Interviewer: What is the target, and where does the binder sit?

Designer: It is a response regulatory domain-containing protein from a Dehalococcoidia bacterium. The binder, an antibody Fv, covers a strand and the helices beside it, where acidic and hydrophobic side chains mix. All structures and binding changes here are computed predictions, not laboratory measurements.

Interviewer: The target sequence is: MQEQRRVLVVGRDTDDMDTVTSTLEGSGYSVTGTLHDDIAIDLAASSEFDAILMADMTQKERTELRGEVLRKQPKIKVVQAEGPESVLTLLKQALR

The starting antibody is: VH: QVQLKQSGAELMKPGASVKISCKATGYTFNLYNIEWVKQRPGHGLEWIGEIFPLLGYINYNEKFKGKATLTADTSSNTAYMQLSSLTSEDSAVYYCARPRPGSYVGGGGGYLEFWGQGTSVTVSS VL: DIQLTQSPASLSASVGETVTITCRASGNIKNKLAWYQQKQGKSPQLLVYNTNNLADGVPSRFSGSGSGTQYSLKINSLQPEDFGNYYCQHIYTWPPTFGGGTKLELK

Co-folded model of the target and the binder:
């Protein structure tokens, strides 16, 4: 049984989040998603993820969330996407 | 195989409380919401609330705040719903359900892919 | 809360016929609509999610469509196992709500 990669997805827009989640699950990733940064931090404190993917966030929001999540999981790969169409490519590169 | 197995039928007196269990197998219990639905004959289906077991995050339909209390025991992969101050209007079949992947933690509902078999609660008049 | 109105409330049809059930929302639900089938004495089963996606194992004779406030479930070439109750549900705004149901009976 090959190990399934686990991805935490944090975003703001439900349509983009639906597209991202569907795309990643279709490629074999296990996805846990939230629209709330405090929930994302709690998830990172409570369960291991291979990557966190941040969508539709401002630079300030990304910088703050990245700092909090890395304190909980220093080895997590951080992926920042500008839209759902690039997420799979960026994630594959980060998890290489 | 994903399976949700609920506790058996309950016959209750008005004013009492009842606790319904929902044992999950076949998936990572902690990482999916468990949602609860009420079905009364002639009144259709009503969404009660959801719990995310890993974190204990709960969203209630406002209609059921104070009536329903959701909990989860991650060591036994079991979710619970307690109904308090029972009246005849609480007589119904209650379902637990797990949404499809992609429902959001803190998001307030998903598309319910797997359902428990239902628990009938009957409150005597 | 967004209200879902299903029509018809009941429907009689023969095996092999094509039927359409509708679900009207009191406000725009942005395609966040599911259809469930419930047979007598059983739990509901997810048929369609996000308006037009078939759930795993659902035969292709089922299809969903719609947008905005108007949604439909179409069942082509009815089979004996298709008789039962059908419910729509939205998950767009909080809380999720269900339609009142449509009973599909063998003529």
């Amino acid at each position: 049984m090959q190990e399934q990669r686990r991805v935490l997805v944090v975003g703001r827009d439900t349509d983009d989040m639906d597209t991202v989640t569907s795309t990643l699950e279709g490629s074999g990733y296990s996805v846990t998603g939230t629209l709330h940064d405090d929930i994302a931090i709690d998830l990172a404190a409570s369960s291991e993820f291979d990557a966190i993917l941040m969508a539709d966030m401002t630079q300030k929001e990304r910088t703050e969330l990245r700092g909090e999540v890395l304190r909980k999981q220093p080895k997590i790969k951080v992926v920042q996407a500008e839209g759902p169409e690039s997420v799979l490519t960026l994630l594959k590169q980060a998890l290489r | 195989q994903v399976q949700l197995k609920q506790s058996g039928a309950e016959l209750m007196k008005p004013g009492a409380s009842v606790k319904i269990s929902c044992k999950a197998t076949g998936y990572t219990f902690n990482l999916y919401n468990i949602e609860w639905v009420k079905q009364r004959p002639g009144h259709g289906l009503e969404w009660i609330g959801e719990i995310f077991p890993l974190l204990g995050y709960i969203n209630y339909n406002e209609k059921f705040k104070g009536k329903a209390t959701l909990t989860a025991d991650t060591s036994s992969n079991t979710a619970y719903m307690q109904l308090s101050s029972l009246t005849s209007e609480d007589s119904a079949v209650y379902y637990c359900a797990r949404p499809r992947p992609g429902s959001y933690v803190g998001g307030g509902g998903g598309y319910l892919e797997f359902w428990g078999q239902g628990t009938s609660v009957t409150v005597s008049s | 809360d967004i209200q879902l109105t299903q029509s018809p409330a009941s429907l009689s049809a023969s095996v092999g016929e094509t039927v359409t059930i509708t679900c009207r929302a009191s406000g725009n639900i942005k395609n966040k609509l599911a259809w469930y089938q419930q047979k007598q004495g059983k739990s509901p089963q997810l048929l369609v999610y996000n308006t037009n996606n078939l759930a795993d194992g659902v035969p292709s004779r089922f299809s969903g469509s719609g947008s905005g406030t108007q949604y439909s479930l179409k069942i082509n070439s009815l089979q004996p196992e298709d008789f039962g109750n059908y419910y729509c549900q939205h998950i767009y705004t909080w809380p999720p709500t269900f339609g009142g149901g449509t009973k599909l009976e063998l003529k």

Numbering runs sequentially along each chain. What touches what?

Designer: Heavy-chain CDR-H2 rests on the target helix carrying I39, D42, L43 and S46. CDR-H3 hydrogen-bonds to the strand at target G33 and T34 and reaches M17, D18 and E25. Light-chain K32 forms salt bridges with target D15 and D18.

Interviewer: What does heavy-chain L31Y, in CDR-H1, do?

Designer: It is predicted to bind more tightly and becomes the baseline. Leucine only grazes target R6 and S47, whereas tyrosine hydrogen-bonds to both and lies against R6. Its longer reach and hydroxyl seem to suit this polar spot.

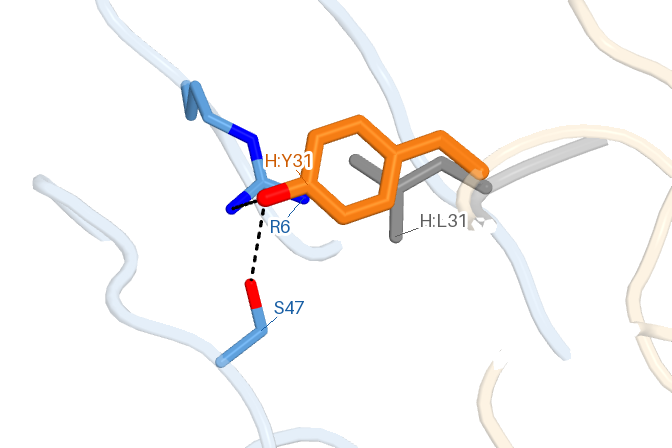
Heavy-chain L31Y beside target R6 and S47, with the old side chain gray, the new one orange and target residues blue. Each close-up shows one of several predicted models, with close polar atoms joined by dashes; only those that persist from model to model count as bonds in the text.

Interviewer: And heavy-chain L54R, in CDR-H2?

Designer: Predicted binding is far weaker, so leucine stays. It rests against target S46, while the arginine mutant has no reliable placement. A long, charged side chain may fit poorly against this helix end.

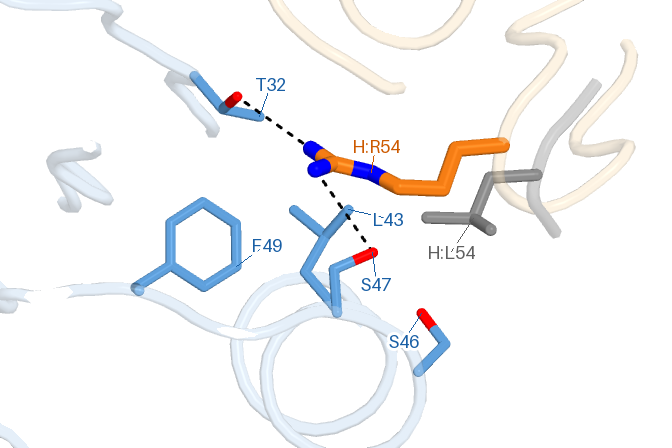
Heavy-chain L54R near target L43, S46, S47 and F49.

Interviewer: What about heavy-chain G106Y, in CDR-H3?

Designer: This mutant is expected to bind much more weakly and is dropped. Glycine lightly brushes target H36 and I39, and with tyrosine the arrangement becomes uncertain. There may be no room for a ring, or the loop may need glycine's flexibility.

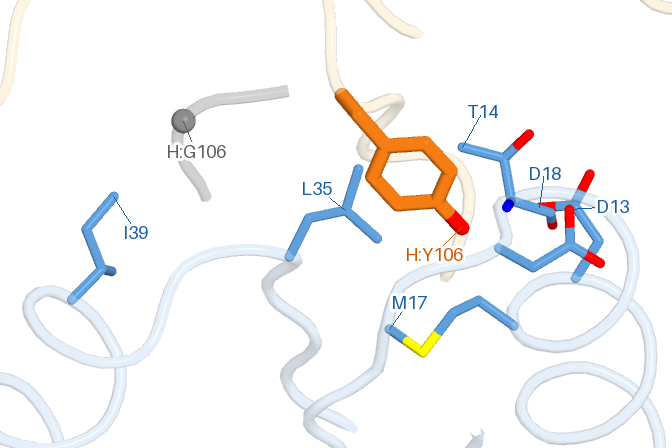
Heavy-chain G106Y, laid onto the baseline pose, near target M17, L35 and I39.

Interviewer: How do heavy-chain Y31H and P101T fare together?

Designer: The pair is predicted to bind more weakly, leaving the baseline unchanged. Tyrosine hydrogen-bonds to target R6 and S47, and proline, in CDR-H3, skims E25. The mutant's contacts cannot be read with confidence. Histidine's shorter reach or the loss of proline's stiffness could be responsible.

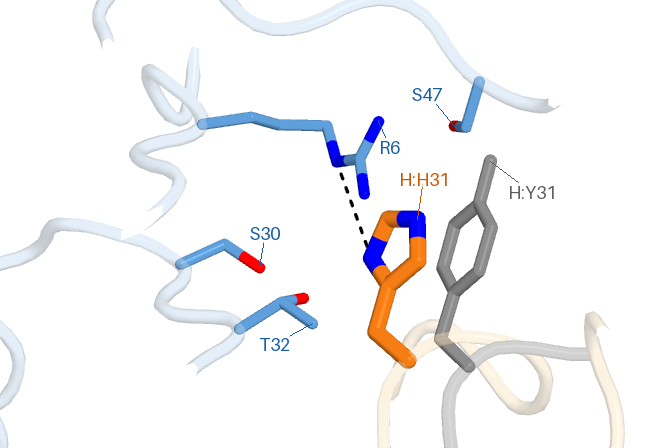
Heavy-chain Y31H near target R6, S30, T32 and S47.

Interviewer: What happens with heavy-chain L55I, in CDR-H2?

Designer: Tighter binding is predicted, and isoleucine is carried forward. Both side chains lie against target D42 and L43, but neighbouring heavy-chain L54 now gains contact with target S47. Branching nearer the backbone may settle the loop more snugly on the helix.

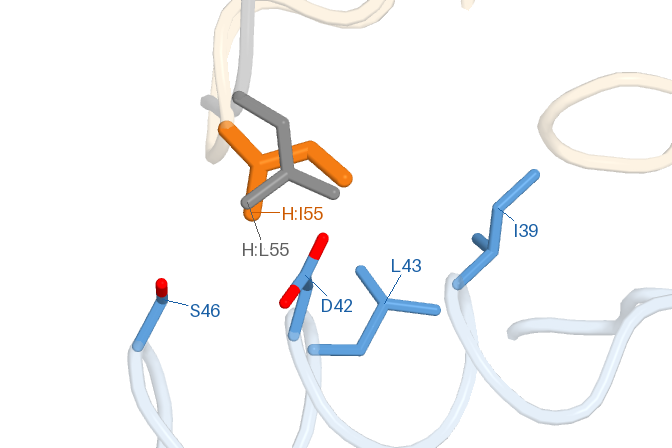
Heavy-chain L55I against target D42 and L43.

Interviewer: And heavy-chain Y104K, in CDR-H3?

Designer: It is modelled as binding more weakly, so the baseline stands. Tyrosine covers target M17 and G33 and hydrogen-bonds to the backbones of T14 and D18, as well as D18's side chain. Lysine instead forms a salt bridge with target D38 as the antibody shifts. That apparently does not repay the loss of the ring.

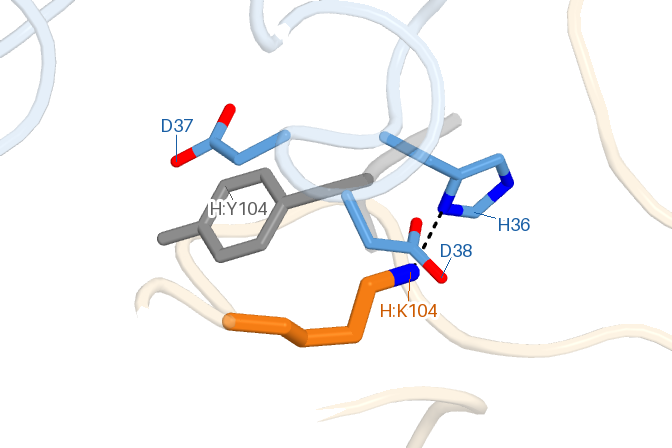
Heavy-chain Y104K near target H36, D37 and D38, with the old binder laid onto the new pose.

Interviewer: What about arginine there, heavy-chain Y104R?

Designer: The prediction is much weaker binding, and it is set aside. The antibody sits differently, with arginine only just reaching target D38. Again, positive charge alone seems a poor substitute for an aromatic ring on target M17.

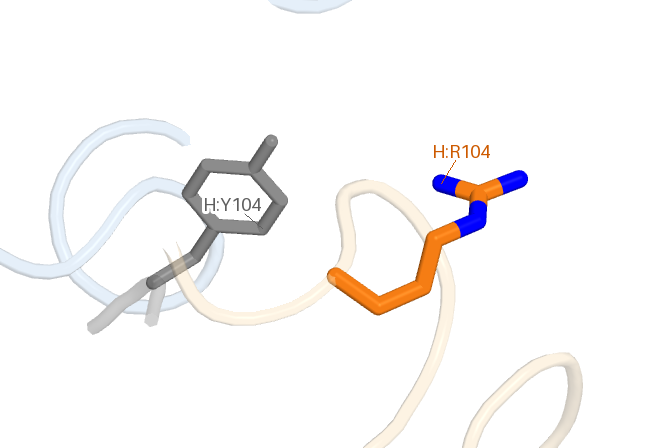
Heavy-chain Y104R, with the old binder laid onto the new pose and no target residue close enough to draw.

Interviewer: How does heavy-chain Y57R, in CDR-H2, turn out?

Designer: It is predicted to bind far more weakly, so tyrosine remains. The ring leans on target I39, whereas arginine touches D42 and hydrogen-bonds to S46 in a different pose. Covering hydrophobic I39 probably matters more than bringing a positive charge near D42.

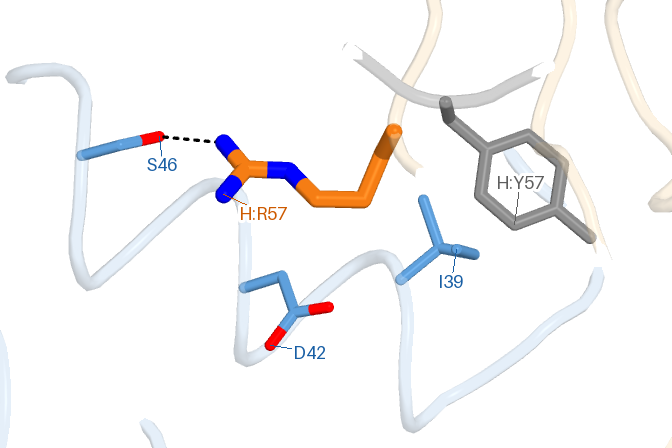
Heavy-chain Y57R near target I39, D42 and S46.

Interviewer: And heavy-chain Y31E with L54T?

Designer: Together they are expected to bind more weakly and are not kept. Tyrosine's packing and hydrogen bond with target R6 give way to glutamate's faint contact with R6 and S30, without a salt bridge. Threonine only grazes target S46 and S47, where leucine rested on S47. Heavy-chain Y104 and V105 gain contacts, but both mutated positions loosen, so either could explain the decline.

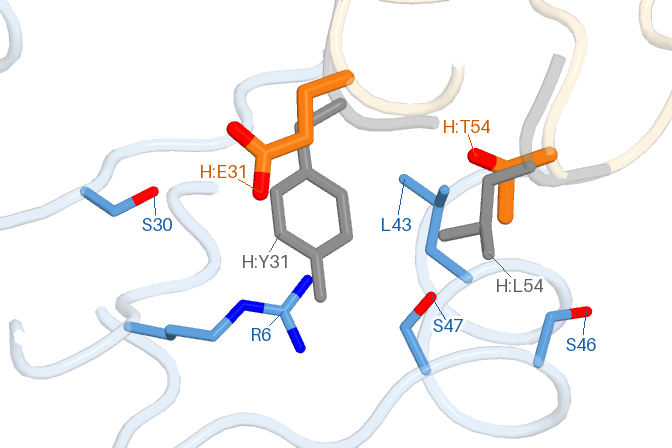
Heavy-chain Y31E and L54T near target R6, S30, S46 and S47.

Interviewer: What about heavy-chain Y104K with G107F, both in CDR-H3?

Designer: This mutant is predicted to bind much more tightly and becomes the baseline. Glycine had no lasting contact, but phenylalanine lies across target M17, G33, T34 and L35, while lysine trades tyrosine's contacts for a salt bridge with D18. Heavy-chain S103 gains backbone-to-backbone hydrogen bonds with target V31 and G33, and the backbone of heavy-chain G106 bonds to target H36. Heavy-chain Y31 loses its hydrogen bond to target R6.

Y104K alone weakened predicted binding, so the gain depends on G107F, though that mutation is never seen by itself. The new ring plausibly takes over the hydrophobic patch, letting lysine serve the acid beside it.

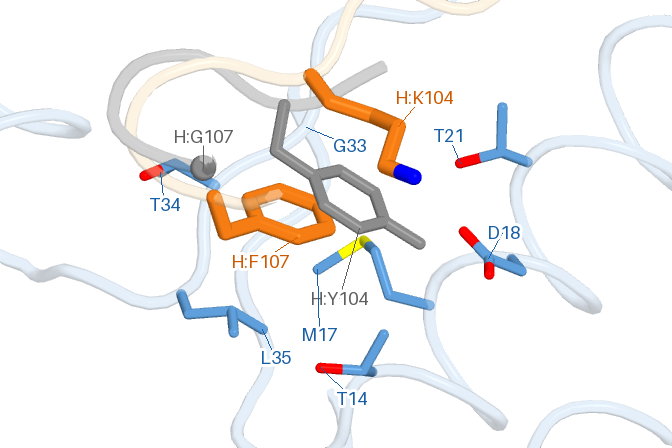
Heavy-chain Y104K and G107F near target M17, D18, G33, T34 and L35.

Interviewer: What does heavy-chain G106T do?

Designer: Binding is computed to be far weaker, so glycine stays. Its backbone hydrogen-bonds to target H36, while the threonine mutant finds no dependable pose. Since tyrosine also fared badly, this position probably needs glycine's small size or backbone freedom.

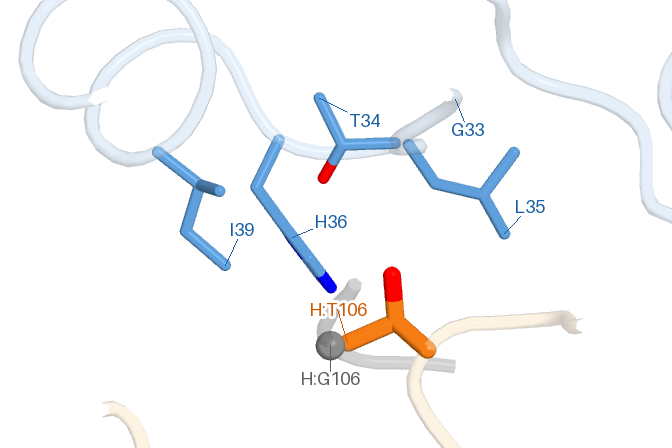
Heavy-chain G106T, laid onto the baseline pose, near target L35, H36 and I39.

Interviewer: And heavy-chain F52W, in CDR-H2, with G102Y, in CDR-H3?

Designer: They are predicted to bind much more weakly, and neither is kept. Phenylalanine sits on target L43, and glycine's backbone hydrogen-bonds to E25. The mutant cannot be placed with any certainty. Both mutations add bulk, so either might crowd the interface.

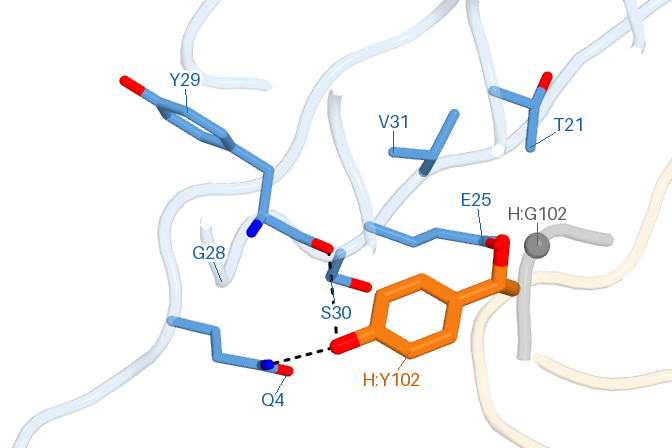
Heavy-chain G102Y near target T21, E25 and V31.

Interviewer: What about heavy-chain G108P, in CDR-H3?

Designer: Predicted binding is essentially unchanged, and the baseline keeps glycine. Neither residue touches the target consistently. Small shifts elsewhere seem to cancel: heavy-chain P101 and K104 gain packing, for instance, while heavy-chain G106 loses its bond to target H36.

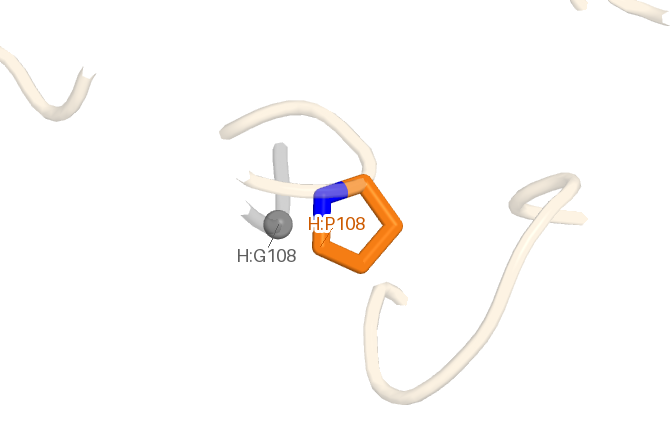
Heavy-chain G108P, with no target residue close enough to draw.

Interviewer: How do heavy-chain G102V and K104P fare?

Designer: Far weaker binding is expected, so both are dropped. Valine touches target V31 in place of glycine's bond to E25, and proline gives up the D18 salt bridge for glancing contacts around M17 and the strand. Heavy-chain S103 loses its strand pairing, and heavy-chain F107 leaves target M17. Both new residues restrict the backbone, so either may distort the loop.

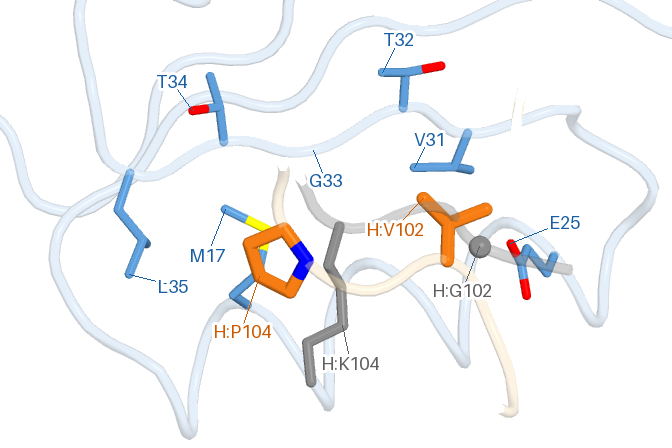
Heavy-chain G102V and K104P near target M17, E25, V31 and G33.

Interviewer: And heavy-chain Y31F with F107Y?

Designer: The pair is predicted to bind more tightly and is the new baseline. Heavy-chain Y31 was only resting on target R6, and phenylalanine adds S47 and F49. Heavy-chain Y107 keeps target M17, T34 and L35, exchanging G33 for T14. An idle hydroxyl may be dispensable near F49, while a new one may suit polar T14, but their contributions cannot be separated.

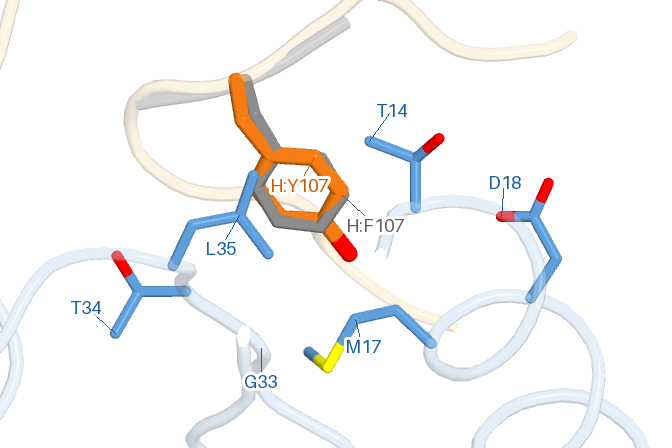
Heavy-chain F107Y near target T14, M17, T34 and L35.

Interviewer: What about heavy-chain F31L with I55F?

Designer: This mutant is modelled as binding much more weakly and is not adopted. Leucine keeps target S47 and F49 but loses R6, while phenylalanine touches D42 and L43 as isoleucine did. Despite new contacts elsewhere, heavy-chain F52, L54 and Y107 lose target T32, S47 and T14, respectively. Removing one ring or squeezing in the other could unsettle the fit.

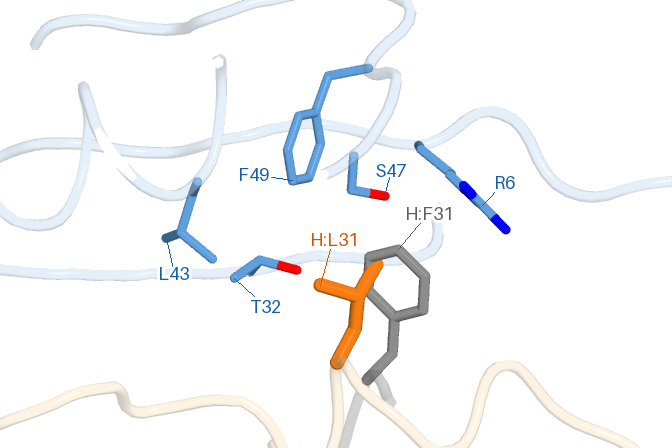
Heavy-chain F31L near target R6, S47 and F49.

Interviewer: Which design comes out best overall?

Designer: The one with heavy-chain L31F, L55I, Y104K and G107Y relative to the start. It is predicted to bind far more tightly, with a confidently modelled interface.

Its sequence is: VH: QVQLKQSGAELMKPGASVKISCKATGYTFNFYNIEWVKQRPGHGLEWIGEIFPLIGYINYNEKFKGKATLTADTSSNTAYMQLSSLTSEDSAVYYCARPRPGSKVGYGGGYLEFWGQGTSVTVSS VL: DIQLTQSPASLSASVGETVTITCRASGNIKNKLAWYQQKQGKSPQLLVYNTNNLADGVPSRFSGSGSGTQYSLKINSLQPEDFGNYYCQHIYTWPPTFGGGTKLELK

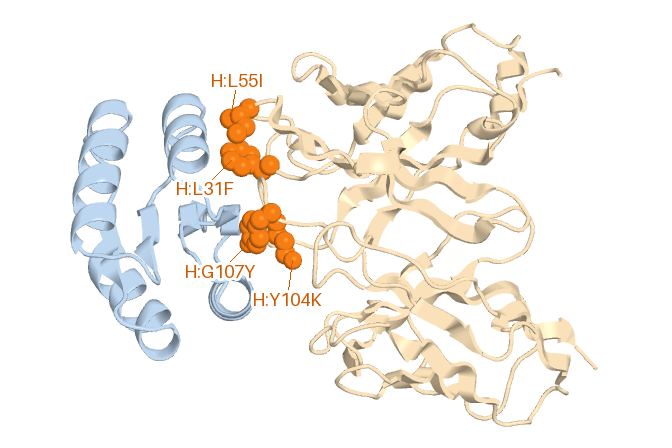
The final complex, with the target pale blue, the binder pale orange and side chains that differ from the start as orange spheres.

Interviewer: So what does this target want from a binder?

Designer: The predictions favor a CDR-H3 that pairs with the target strand at V31 and G33, through heavy-chain S103 and V105, and lays an aromatic ring over target M17 and L35. With heavy-chain Y107 supplying that ring, heavy-chain K104 can join light-chain K30 and K32 in meeting target D15 and D18.

They also favor an aromatic heavy-chain residue 31 against target R6, S47 and F49, and hydrophobic cover from heavy-chain F52, L54, I55 and Y57 along the target helix from I39 to S47.

They argue against arginine at heavy-chain 54 or 57, against removing the ring over target M17 without supplying another, and against adding a side chain at heavy-chain G106. Heavy-chain G102 is probably best left alone too, although it only changes alongside other mutations.